# Tuning a minibinder against a winged helix-turn-helix protein

The target was a winged helix-turn-helix domain-containing protein from Alloprevotella, possibly just one domain of it. Its binding site combined a largely hydrophobic helical face with neighbouring strands and a charged rim.

Target sequence: MFTEKVGELAGKIWVALNENGKLTGKELKKYIKVRADKELYLGLGWLLREDKIDVTESDKEILVVLK

The binder had 94 residues and met the site mainly through two helices.

Starting binder: SEEEEDDEDDEGLPDEAAARKLERIVRVVVSALRDFSALAEEAGNPRPREDFLTFAKMFLLIFRAKVKRSPDTPQVRRAAAELKRRLEAEIAAQ

All structures and binding effects here were computed rather than measured, so they could be mistaken. Each design was built on and compared with the best so far, called the baseline.

## The target's helical face and neighbouring strands

Swapping in D35E+L39M+D51W left a weaker predicted binder. Binder Glu35 kept the salt bridge to target Lys38 but traded Leu42 for Phe2, and binder Met39 lost target Val6. Binder Trp51 lay against target Arg49, as the aspartate had. Poorer hydrophobic packing may have mattered, but no single edit could be blamed.

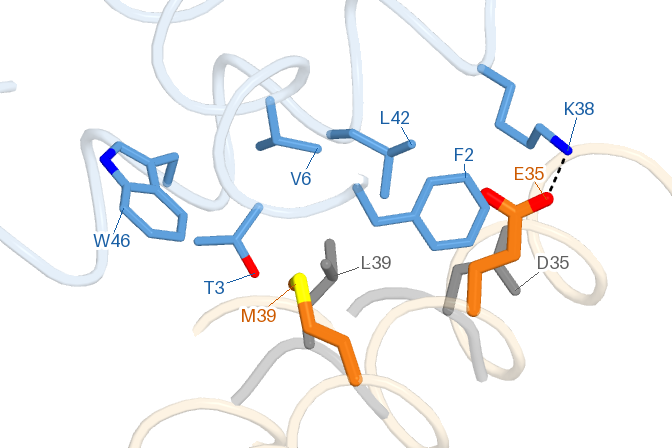
L39M and D35E near target Phe2, Val6, Lys38 and Leu42, with old side chains gray, new ones orange and target residues blue. These views use one predicted model apiece and draw its polar contacts as dashes; a bond that most other predictions lack is treated as absent in the text.

Predicted binding by the I62E+A65Y+K66I design trailed the baseline's by a wide margin. Binder Ile62 had rested against target Tyr41 and Ile62, and binder Ala65 against target Glu61. The variant could not be placed reliably, so a buried charge at 62 or crowding at 65 remained only guesses.

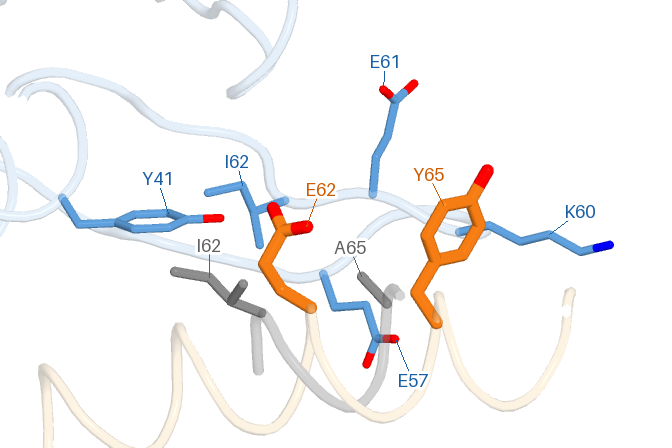
A65Y and I62E with target Tyr41, Glu57, Glu61 and Ile62.

So here was the deal with L61R: it was predicted to bind worse. Binder Leu61 had covered Val55 and Thr56 on a target strand. Arginine instead hydrogen-bonded to the Val55 backbone and leaned on target Glu57, which apparently did not repay the lost nonpolar packing.

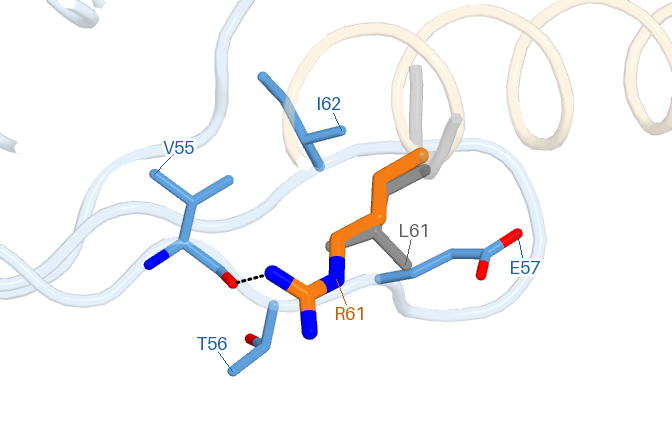
L61R beside target Val55, Thr56 and Glu57.

With F59Y engineered in, the target had a far looser predicted partner. Binder Phe59 had packed against target Tyr41, whereas tyrosine hydrogen-bonded to that residue's backbone. Burying a hydroxyl means stripping away its water, and one new bond may not have covered the cost.

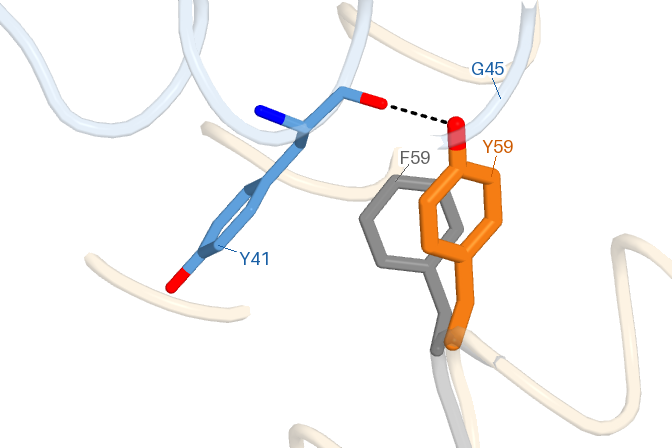
F59Y beside target Tyr41 and Gly45.

Next came L61E+I62Y+R64K, which greatly diminished predicted binding. No dependable bound arrangement emerged, leaving the new contacts unknown. Binder Leu61 and Ile62 had both supplied aliphatic packing against the target's strands, where a carboxylate and a bulky ring plausibly fitted badly.

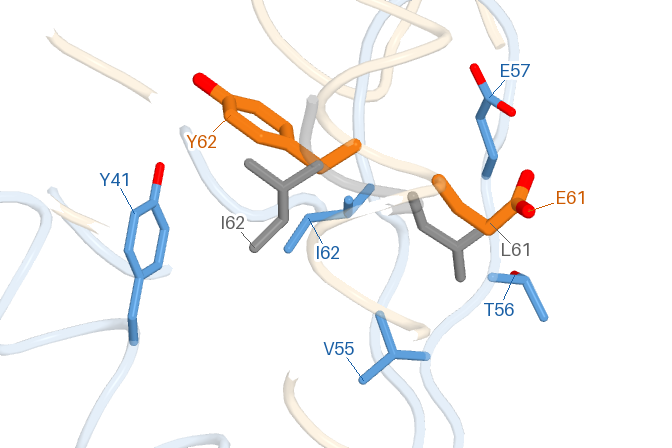
I62Y and L61E, laid onto the earlier design's pose, with target Tyr41, Val55, Thr56 and Ile62.

Introducing A65E made for a much weaker predicted binder. Binder Ala65 had touched target Glu61. Glutamate also reached target Lys60, but brought its negative charge close to target Glu57, so repulsion was the likely problem.

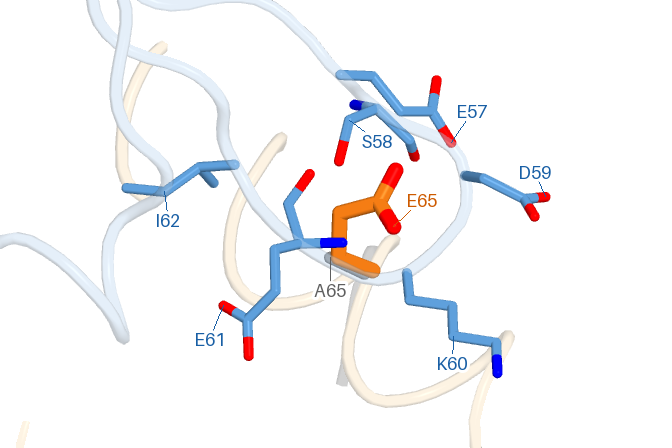
A65E among target Glu57, Lys60 and Glu61.

Computed binding by V29L+A40L+A65V surpassed the baseline's, and all three edits were carried forward. On binder helix 1, Leu29 settled against target Tyr41, which valine had only grazed, while Leu40 just brushed target Arg49. On helix 2, Val65 contacted target Glu57, Lys60 and Glu61 without adding charge. Binder Asn45 also gained a hydrogen bond to Arg49. Slightly larger hydrophobic groups probably filled spare room, though their individual contributions were unknown.

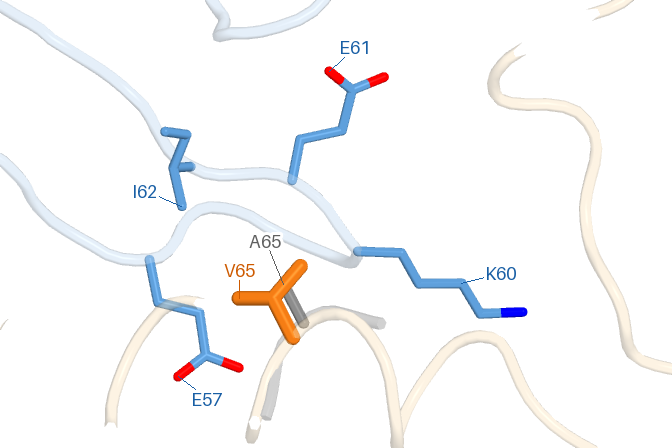
A65V among target Glu57, Lys60 and Glu61.

## The rim at target Lys60 and Arg49

The story with E11D+N45I+R69Y was about equal predicted binding, so the baseline stayed. Shortening binder Glu11 removed its salt bridge to target Lys60. Binder Ile45 and Tyr69 offered packing in place of hydrogen bonds to target Arg49 and the Lys60 backbone, respectively. Either the new packing compensated or those polar links were worth little.

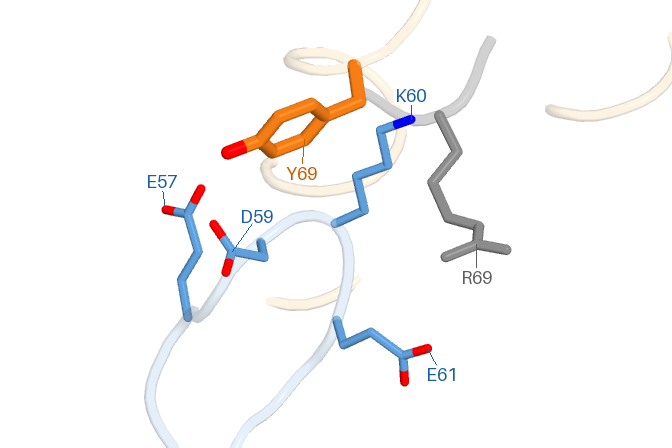
R69Y near target Asp59 and Lys60.

With F36Y+E42D+R64Y built in, the target had an essentially unchanged partner by prediction, and the edits were dropped. Binder Tyr36 hydrogen-bonded to the backbone of target Gly45 but lost touch with Arg49, while binder Asp42 preserved a hydrogen bond to target Thr3. Binder Tyr64 replaced the salt bridge to target Glu57 with packing, suggesting that bridge was dispensable.

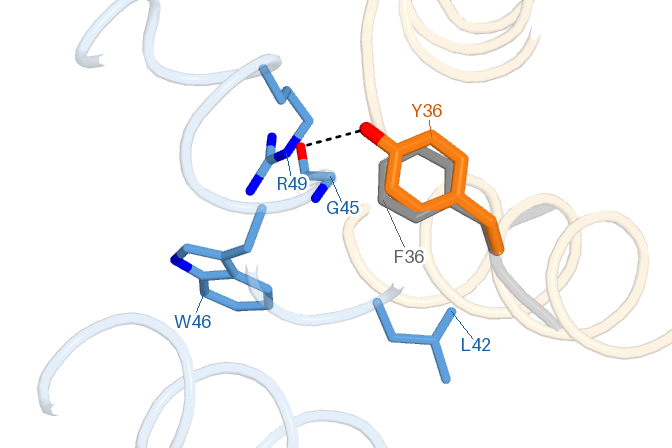
F36Y with target Leu42, Gly45, Trp46 and Arg49.

The next design, N45S+D51H, enhanced predicted binding and became the baseline. Binder Asp51 had by then no steady contact, whereas histidine lay against target Arg49. Ser45, in a binder loop, gave up the hydrogen bond to that arginine, but binder Leu40 now packed against it, and binder Ala43 met target Trp46. The pair seemed to allow a closer fit along this rim.

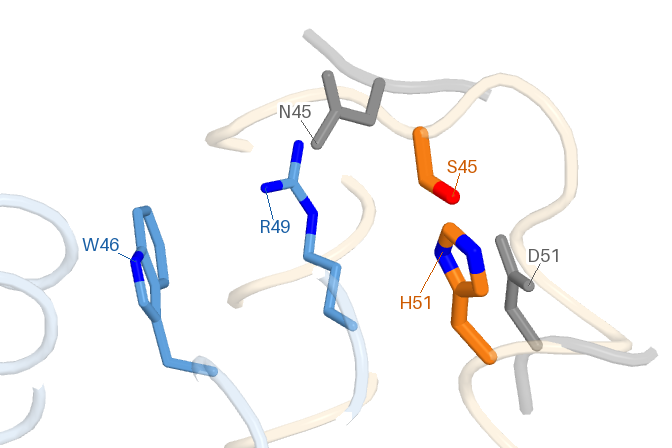
D51H and N45S near target Trp46 and Arg49.

## Along the helix bearing target Tyr41

Swapping in L29P+F55I weakened the binder's expected hold. Binder Leu29 and Phe55 had both contacted target Tyr41, and neither replacement did: Pro29 had no stable partner, and Ile55 sat against target Gly45 and Leu48. Uncovering Tyr41 probably hurt, and proline may also have strained helix 1.

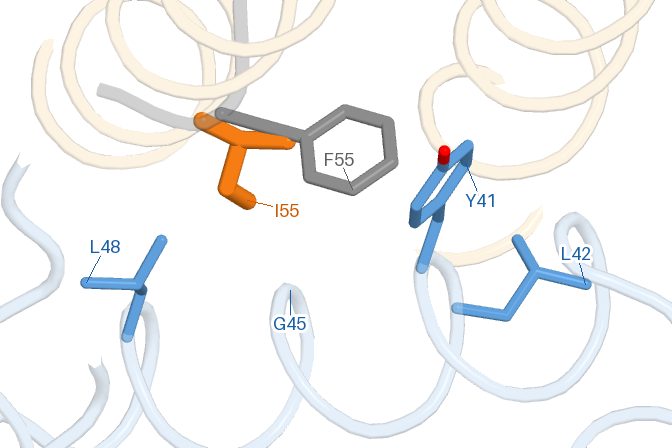
F55I with target Tyr41, Gly45 and Leu48.

Modelled binding by S31D+H51W fell behind the baseline's. Binder Asp31 exchanged serine's hydrogen bond to target Lys38 for a salt bridge, and binder Trp51 stayed on target Arg49, but packing against target Thr3 and Trp46 was lost elsewhere. Tryptophan at 51 had now appeared in two losing designs, hinting at excess bulk, although it was never tested alone.

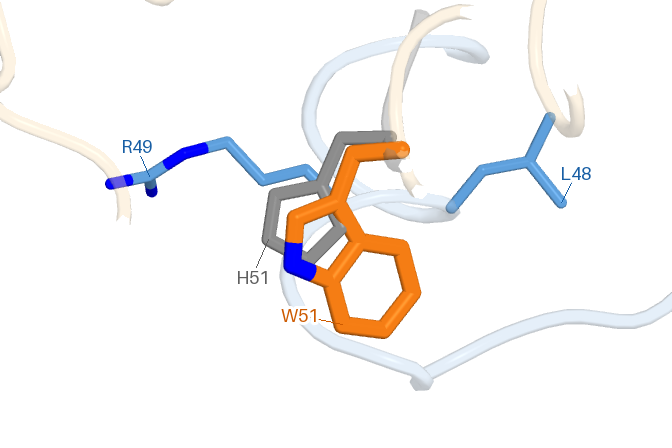
H51W beside target Leu48 and Arg49.

As for E3R+F36W+M58F, it was predicted to bind worse. Binder Trp36 added contacts with target Trp46 and Arg49, and binder Phe58 added target Tyr41. However, binder Arg3 lost the glutamate's salt bridge to target Lys29, and binder Leu40 came away from Arg49. The larger rings may have gained their contacts at their neighbours' expense.

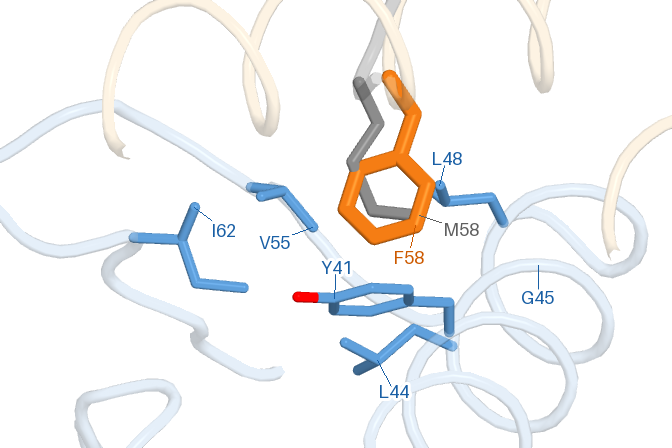
M58F among target Tyr41, Leu44, Leu48 and Val55.

Once F59L was engineered in, the target had a tighter predicted partner, which became the baseline. Binder Leu59 packed against target Tyr41 just as phenylalanine had, so the contacts did not explain the gain. Together with the tyrosine result, it suggested that a smaller, wholly nonpolar side chain fitted more comfortably.

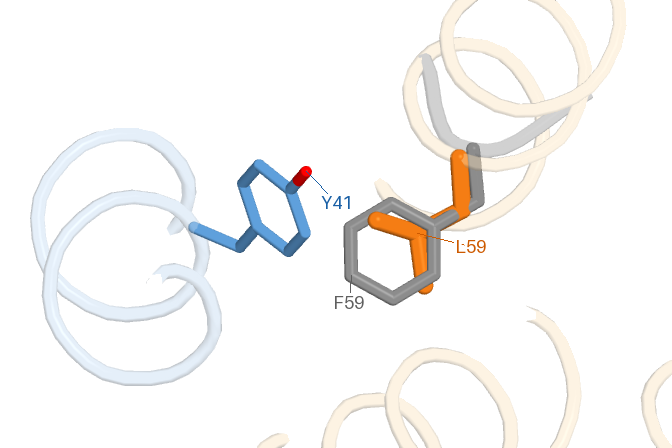
F59L beside target Tyr41.

## Around target Asp37 and Glu57

When E5K+L61V was examined, predicted binding was largely unaffected, and the baseline stood. Binder Lys5 removed a like-charge pairing with target Asp37 but found no lasting contact. Binder Val61 kept target Glu57 while losing Thr56 and Ile62 on the target's strands. Relieved repulsion and reduced packing may have cancelled out.

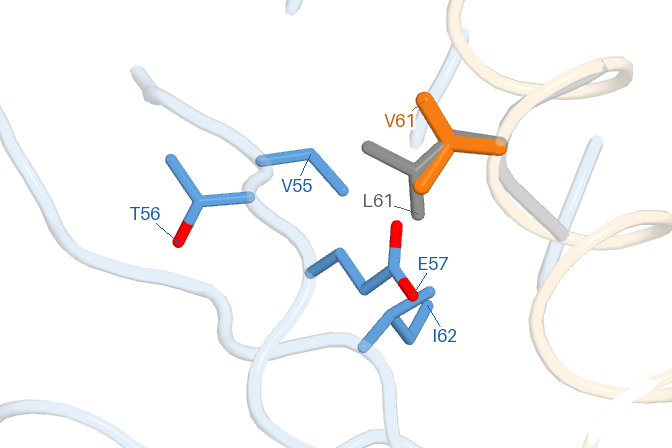
L61V with target Thr56, Glu57 and Ile62.

Putting in K66E left an about equally good predicted binder, and the edit was not kept. Binder Lys66 had formed a salt bridge with target Asp37, whereas glutamate engaged nothing consistently. That bridge probably contributed little, as is common when water competes for both charges.

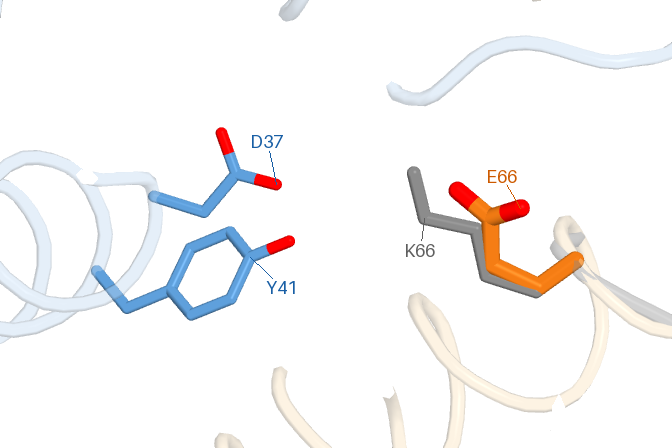
K66E near target Asp37 and Tyr41.

Predicted binding by the R64K design resembled that of the baseline, which was retained. Binder Lys64 preserved arginine's salt bridge to target Glu57 and also packed against it, so either positive side chain seemed to serve.

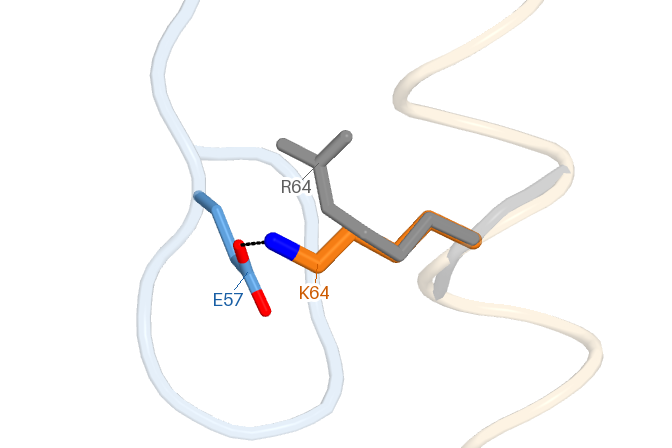
R64K beside target Glu57.

## What this target wants from a binder

The best design overall carried V29L+A40L+N45S+D51H+F59L+A65V. It was predicted to bind far better than the start, with a confidently modelled interface.

Final binder: SEEEEDDEDDEGLPDEAAARKLERIVRVLVSALRDFSALLEEAGSPRPREHFLTFAKMLLLIFRVKVKRSPDTPQVRRAAAELKRRLEAEIAAQ

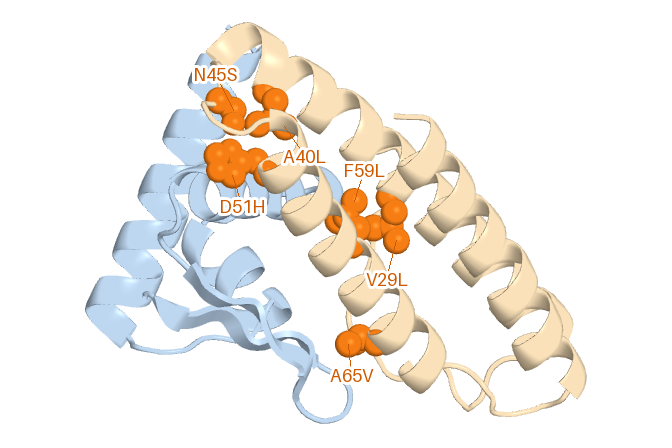
The final complex, with the target pale blue, the binder pale orange and side chains that differ from the start as orange spheres.

The predictions favored a hydrophobic core of well-matched sizes. Binder Leu29, Phe55, Leu59 and Ile62 surrounded target Tyr41, with leucine at 59 the only gain traced to a single edit. Binder Phe36 and Leu39 covered more of the helical face, while Met58 and Leu61 extended the packing onto the target's strands.

At the rim, the favored combinations put a compact, uncharged valine at binder position 65, and leucine at 40 and histidine at 51 against target Arg49, alongside a small serine at 45. Binder Ser31 and Asp35 gave target Lys38 polar partners, whereas the salt bridges from binder positions 11, 64 and 66 appeared negotiable.

The clearest things to avoid in the binder, by these predictions, were tyrosine at 59, arginine at 61 and glutamate at 65. Proline at 29, tryptophan at 51, and glutamate or tyrosine at 62 were also suspect, though each was seen only alongside other edits.